Scientist: The target is a YjbR protein from Actinomycetes, and the binder is a nanobody of 122 residues, each chain numbered sequentially.
Target sequence: MGGADAEAFQRMVMDLPEVEEREHANWVSLKVRGKGFCYLAQDGQEVLLKATREEQEALVAENPAAYEVAYTSGRFGWVKVRLAEVPVDELEELVVEAWRLSAPKRLAVAYLAGRG
Starting binder sequence: QVQLQESGGGLVQAGGSLRLSCAASGRTSSVLIYGWFRQAPGKEREFVAAVFLPPGSTYNADSVKGRFTISRDNAKNTVSLQMNSLKPEDTAVYYCAATSSWVAKEERFNYWGQGTQVTVSS
Which part of the target matters here?

Colleague: A face built mostly from strands. Trp27, Tyr39, Ala41, Val47, Leu48, Val69, Ala70, Tyr71 and Thr72 line it, with Glu46, Glu68 and Lys80 adding charge and Ala25 and Asn26 sitting in a loop beside it. The starting binder has no reliable modelled placement there. All structures and outcomes we discuss are computed by a prediction model, not measured, and real binding may differ.

Scientist: The first candidate changes CDR1 of the starting design. When comparing with the running best, has the S29R version improved binding to the target?

Colleague: No, predicted binding is on a par, so the starting design stays the running best. Neither Ser29 nor Arg29 has a dependable placement, so the contacts can't say what the added positive charge does.

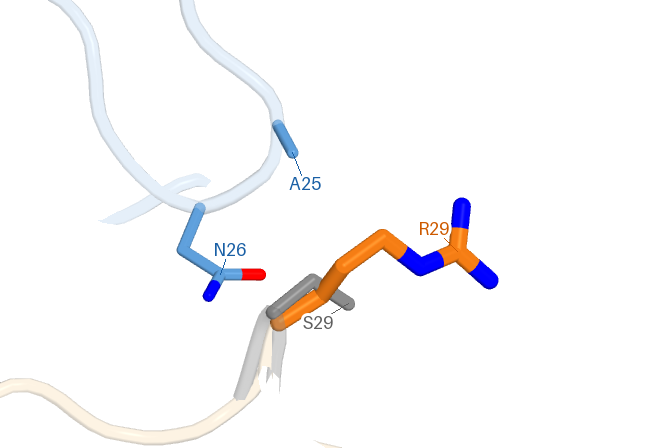
Close-up of S29R, with the old side chain in gray, the new one in orange, and the target's Ala25 and Asn26 in blue. Only one of the repeated predictions is pictured each time, with dashes for its possible hydrogen bonds; only those that persist from model to model count as bonds in the text.

Scientist: The next candidate pairs P54W in CDR2 with K105N in CDR3. Will P54W and K105N let the binder engage the target more strongly?

Colleague: No, less strongly, by prediction, and the pair is dropped. It swaps a compact proline for a large aromatic and removes a positive charge, but with no trustworthy pose before or after, the contacts explain nothing.

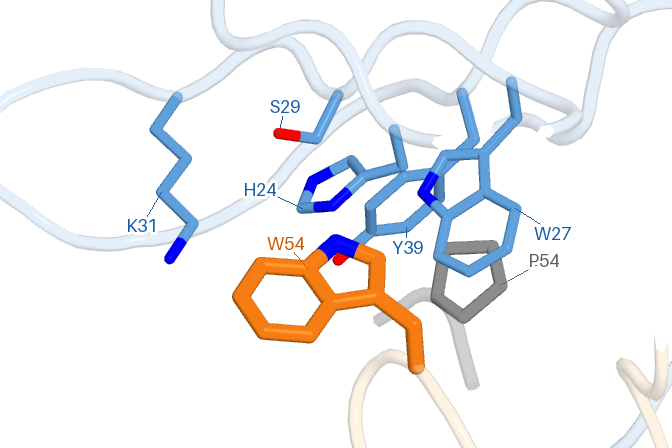
Close-up of P54W, with the target's His24, Trp27, Ser29, Lys31 and Tyr39.

Scientist: Say whether S29T in CDR1 together with W102F in CDR3 raises binding.

Colleague: It does, by a large predicted margin, and this becomes the running best. The model now places the binder with confidence. Thr29 rests against the target's Ala25. Phe102 lies against Tyr39, Ala41, Glu46, Val47, Leu48 and Lys80, and its backbone hydrogen-bonds to Glu46. Perhaps phenylalanine, smaller than tryptophan, suits this largely greasy patch better, but the two mutations come together and neither can claim the gain.

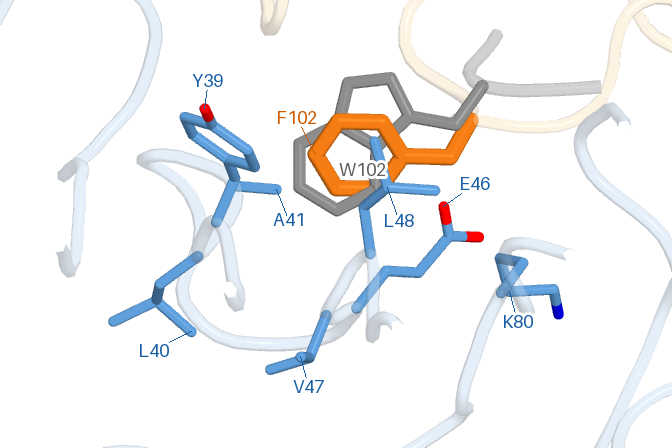
Close-up of W102F, with the target's Tyr39, Leu40, Ala41, Glu46, Val47, Leu48 and Lys80.

Scientist: Now two CDR2 mutations on that design. Any binding benefit from F52L with P55S?

Colleague: None. It's a large predicted liability, and the running best is kept. There, Phe52 covers the target's Ala70 and Tyr71, while Pro55 sits against Tyr39 and Tyr71. With Leu52 and Ser55 the confident placement is gone. A likely reason is the loss of nonpolar surface, though the pair doesn't show which mutation costs more.

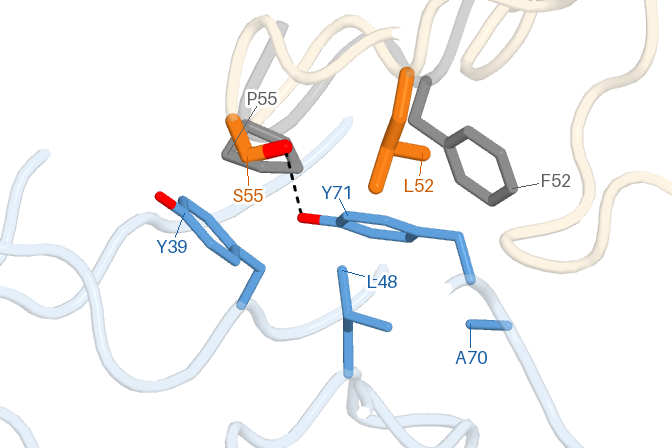
Close-up of F52L and P55S, with the target's Tyr39, Leu48, Ala70 and Tyr71.

Scientist: Does combining S101D and F102I in CDR3 improve binding to the target?

Colleague: No, it makes predicted binding far worse, so neither is carried forward. In the running best Ser101 only grazes Glu46, while Phe102 holds the broad patch from Tyr39 to Lys80. Neither replacement has a reliable position. Isoleucine is greasy but lacks the aromatic ring, which may matter here; the new aspartate could also contribute.

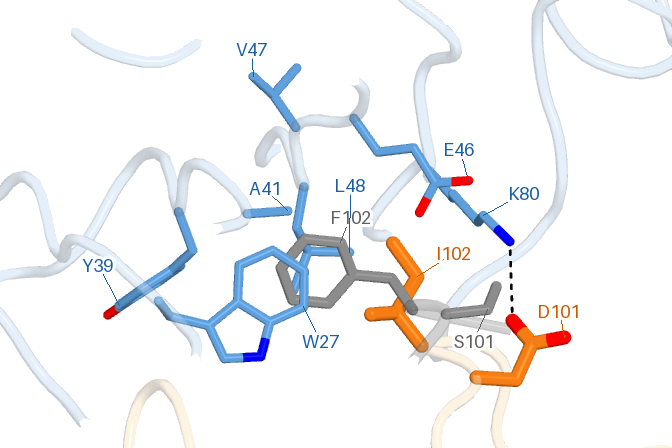
Close-up of S101D and F102I, with the target's Trp27, Tyr39, Ala41, Glu46, Val47, Leu48 and Lys80.

Scientist: When comparing with the running best, has the version with V31L in CDR1 and F52Y in CDR2 improved binding?

Colleague: No, predicted binding is on a par, and the running best stays. Residue 31 keeps its backbone hydrogen bond to the target's Asn26. Tyr52 still covers Ala70 and Tyr71, and its side chain adds a hydrogen bond to the backbone of Ala70. The preserved contacts probably account for the flat result.

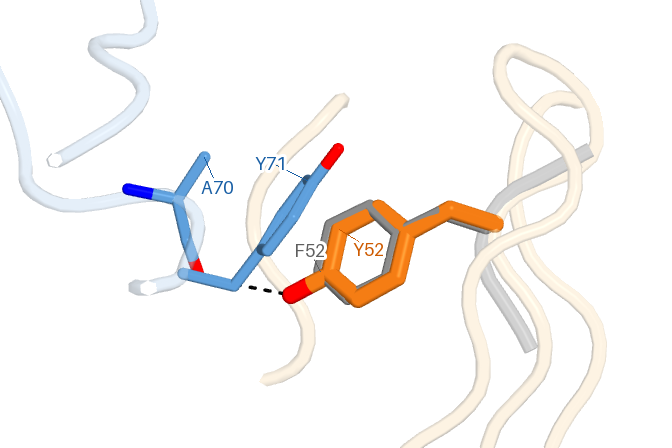
Close-up of F52Y, with the target's Ala70 and Tyr71.

Scientist: Will S100H, in CDR3, let the binder engage the target more strongly?

Colleague: No, far less strongly, by prediction, and it is set aside. Ser100 has only a marginal contact with Glu46, and His100 has no lasting one. Elsewhere, Thr29 gains a backbone hydrogen bond to the target's Asn26, but the binder's Arg108 comes near Arg82, another positive charge. Histidine's extra bulk may disturb the loop, though the contacts don't fully explain so large a drop.

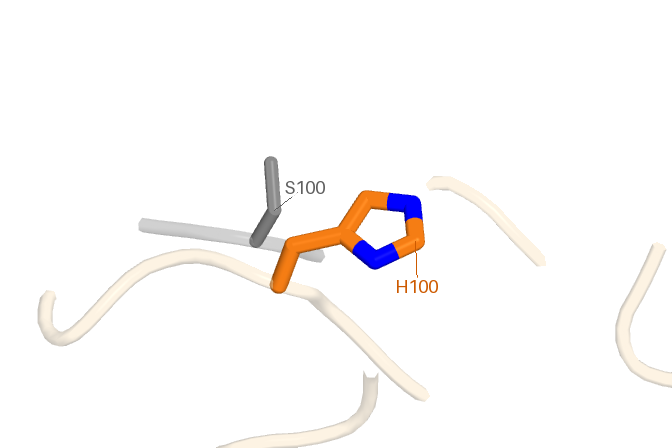
Close-up of S100H, with no target residue close enough to be drawn.

Scientist: Say whether the neighbouring CDR3 mutations F102N and V103R raise binding.

Colleague: They don't; they lower it greatly in the prediction, and the running best is unchanged. Phe102 loses its wide patch, and Val103 loses its contact with the target's Glu68 and Lys80. Neither new residue is placed with confidence. Polar asparagine is probably a poor stand-in on a greasy surface, but Arg103 may share the blame.

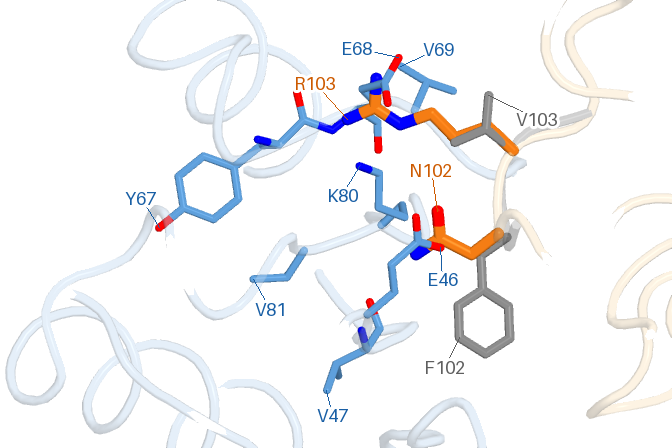
Close-up of F102N and V103R, the variant laid onto the earlier design's pose, with the target's Glu46, Val47, Tyr67, Glu68, Val69, Lys80 and Val81.

Scientist: Any binding benefit from S100Y?

Colleague: None. It's a large predicted liability, and Ser100 remains. Like histidine, tyrosine gives up the slight touch on Glu46 and finds no stable partner. Both single mutations put a bulky ring in place of a small side chain, so size is a plausible cause, although the contacts don't prove it.

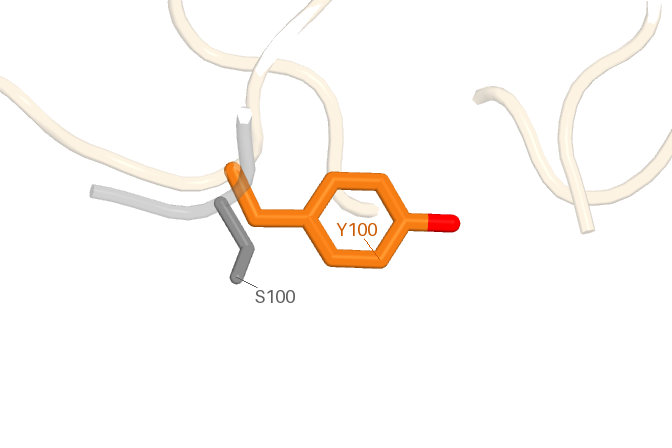
Close-up of S100Y, with no target residue close enough to be drawn.

Scientist: Does F52I in CDR2 with S101N in CDR3 improve binding to the target?

Colleague: No, it makes predicted binding far worse, and both are discarded. Ile52 keeps Tyr71 but loses Ala70, and Asn101 trades its faint contact with Glu46 for an equally faint one with Lys80. CDR1 also lets go: Thr28 loses its backbone hydrogen bond to Asn26, Thr29 leaves Ala25, and Leu32 leaves Asn26. Losing the aromatic ring at 52 may contribute, but the pair hides each share.

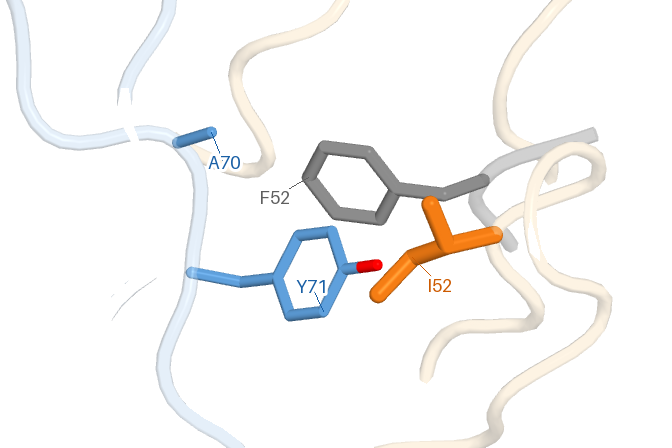
Close-up of F52I, with the target's Ala70 and Tyr71.

Scientist: When comparing with the running best, has the version with S101K and F102H in CDR3 improved binding?

Colleague: No, predicted binding has declined sharply, so the running best holds. The broad Phe102 contact disappears, and neither Lys101 nor His102 has a dependable placement. Histidine keeps a ring but is more polar than phenylalanine, which may suit this patch poorly. Lys101 could matter too.

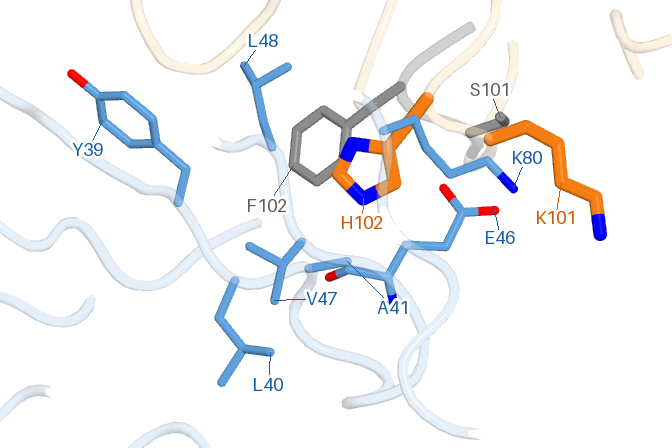
Close-up of S101K and F102H, the variant laid onto the earlier design's pose, with the target's Tyr39, Leu40, Ala41, Glu46, Val47, Leu48 and Lys80.

Scientist: Will F52Y, now on its own, let the binder engage the target more strongly?

Colleague: No, about as strongly, by prediction, and Phe52 stays. Tyr52 again covers Ala70 and Tyr71 and adds the side-chain hydrogen bond to Ala70's backbone. That bond brings no visible gain, perhaps because the hydroxyl gives up water to form it.

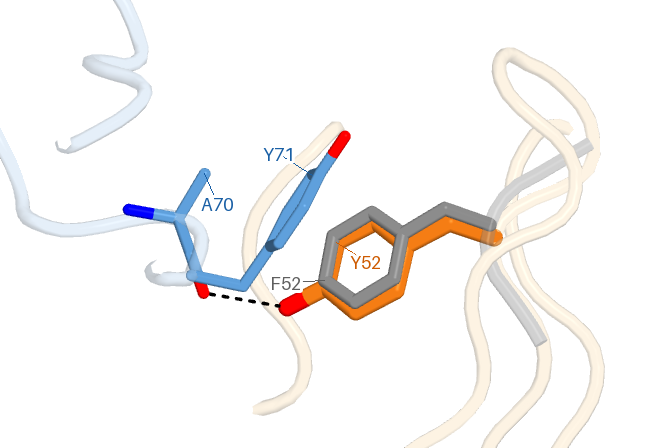
Close-up of F52Y, with the target's Ala70 and Tyr71.

Scientist: Say whether R108Y, in CDR3, raises binding.

Colleague: It does, plainly, in the prediction, and it becomes the running best. Arg108 forms a salt bridge with the target's Glu68 but also sits near the positive Lys80. Tyr108 keeps a hydrogen bond to Glu68 and lies against it. Removing the repulsion from Lys80 is a likely reason.

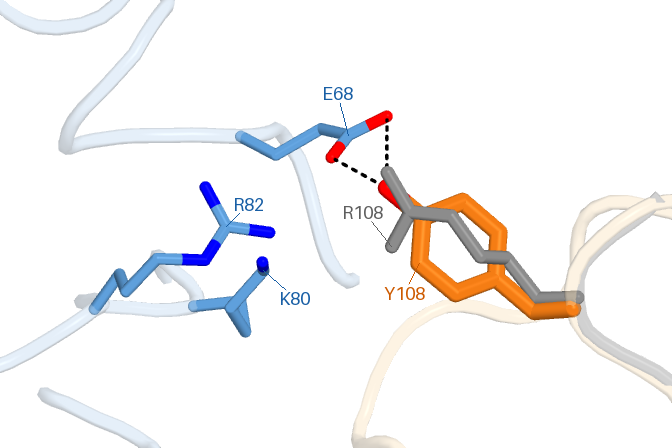
Close-up of R108Y, with the target's Glu68, Lys80 and Arg82.

Scientist: Any binding benefit from V31L alone on this new design?

Colleague: No benefit, no harm, according to the model, so Val31 stays. The contact here is the backbone hydrogen bond to Asn26, and it survives. That probably explains why a somewhat larger greasy side chain changes little.

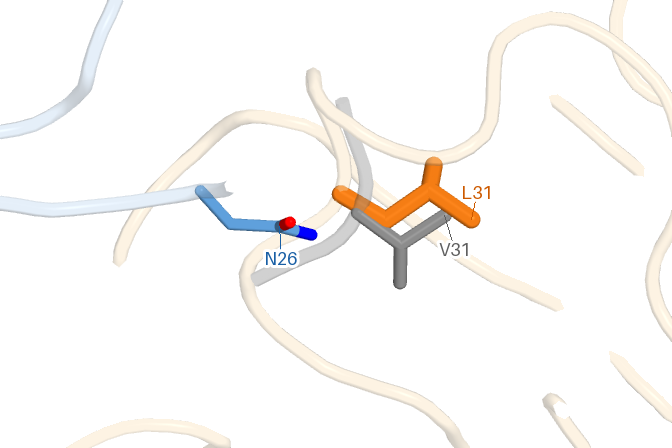
Close-up of V31L, with the target's Asn26.

Scientist: Does Y59H, at the CDR2 end of the interface, improve binding to the target?

Colleague: Yes, plainly, by prediction, and the running best now carries His59. Tyr59 has no lasting contact with the target, whereas His59 sits against Tyr71. The new contact between two aromatic rings plausibly helps.

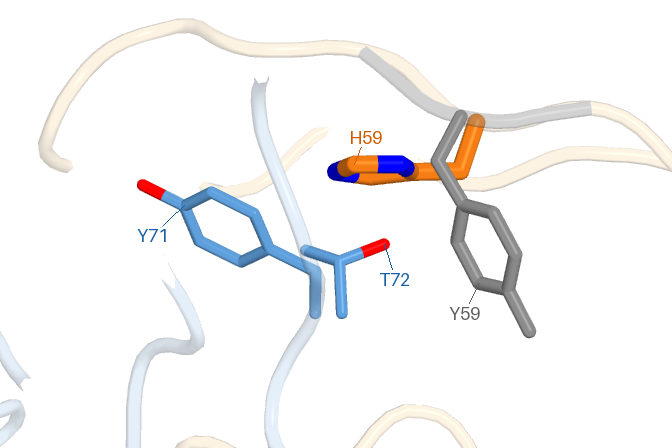
Close-up of Y59H, with the target's Tyr71 and Thr72.

Scientist: When comparing with the running best, has the version with P54H in CDR2 and S101D in CDR3 improved binding?

Colleague: No, predicted binding has declined sharply, and the pair is rejected. His54 still touches Trp27 and Tyr39, as Pro54 does. Ser101, which now hydrogen-bonds to Glu46, gives way to Asp101, which forms a salt bridge with Lys80 instead. Ser30 gains a backbone hydrogen bond to Asn26, but Thr28 loses its own, Phe52 leaves Ala70, and Leu53 leaves Trp27. A negative charge near Glu46 may be unwelcome, though the pair leaves that open.

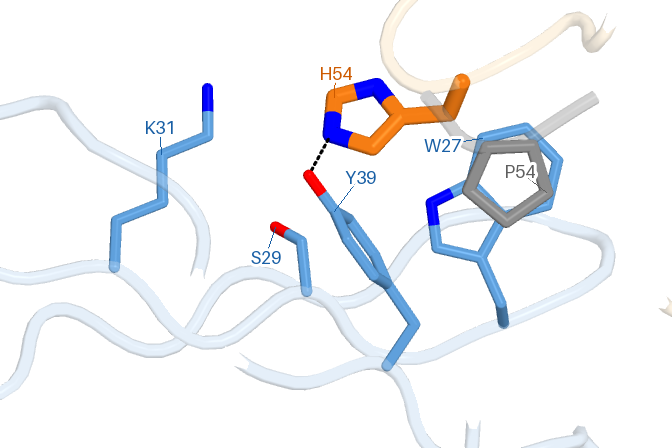
Close-up of P54H, with the target's Trp27, Ser29, Lys31 and Tyr39.

Scientist: Will H59A with F102L let the binder engage the target more strongly?

Colleague: No, far less strongly, by prediction, so the running best is retained. His59 loses Tyr71, Phe102 loses its whole patch, and neither replacement is placed reliably. Both mutations remove an aromatic ring, a probable cause, but their effects can't be separated.

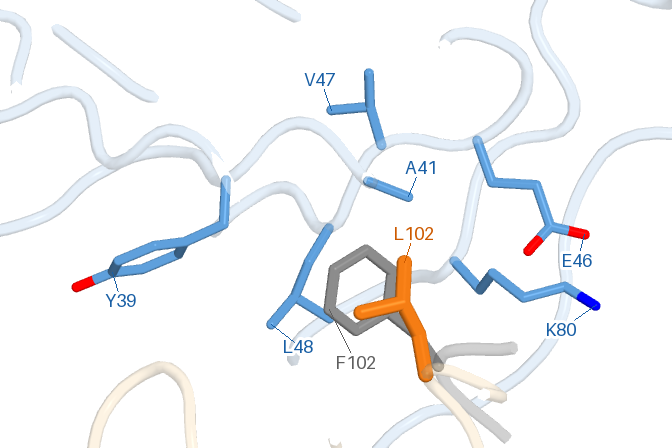
Close-up of F102L, with the target's Tyr39, Ala41, Glu46, Val47, Leu48 and Lys80.

Scientist: Which design comes out best overall?

Colleague: The one carrying S29T, W102F, R108Y and Y59H. It is predicted to be far better than the start, with a confidently modelled interface.
Final binder sequence: QVQLQESGGGLVQAGGSLRLSCAASGRTTSVLIYGWFRQAPGKEREFVAAVFLPPGSTHNADSVKGRFTISRDNAKNTVSLQMNSLKPEDTAVYYCAATSSFVAKEEYFNYWGQGTQVTVSS

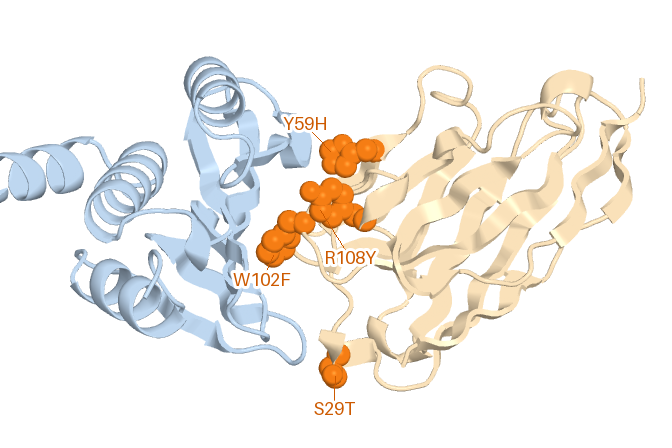
The whole final complex, with the target in pale blue, the binder in pale orange, and the side chains that differ from the start as orange spheres.

Scientist: So what does this target want from a binder?

Colleague: The predictions favor an aromatic, nonpolar anchor at 102, where phenylalanine covers the patch from Tyr39 to Lys80. Isoleucine, asparagine, histidine and leucine all coincide with large losses there, though always beside a second mutation. At 52 they favor an aromatic ring over Ala70 and Tyr71: phenylalanine and tyrosine do equally well, while leucine and isoleucine appear only in failing pairs.

Around that core, Leu53, Pro54 and Pro55 offer nonpolar contacts to Trp27, Tyr39 and Tyr71, and His59 adds to Tyr71. CDR1 mainly offers backbone hydrogen bonds to Asn26, so valine and leucine are interchangeable at 31. Near the charges, Tyr108 suits Glu68 better than arginine does, Lys105 forms a salt bridge with Glu68, and Val103 rests against Glu68 and Lys80.

What to avoid is clearest at 100, where histidine and tyrosine each do great harm alone, so a small serine is favored. Serine also looks safest at 101, since aspartate, asparagine and lysine all accompany large declines, but no candidate tests them alone.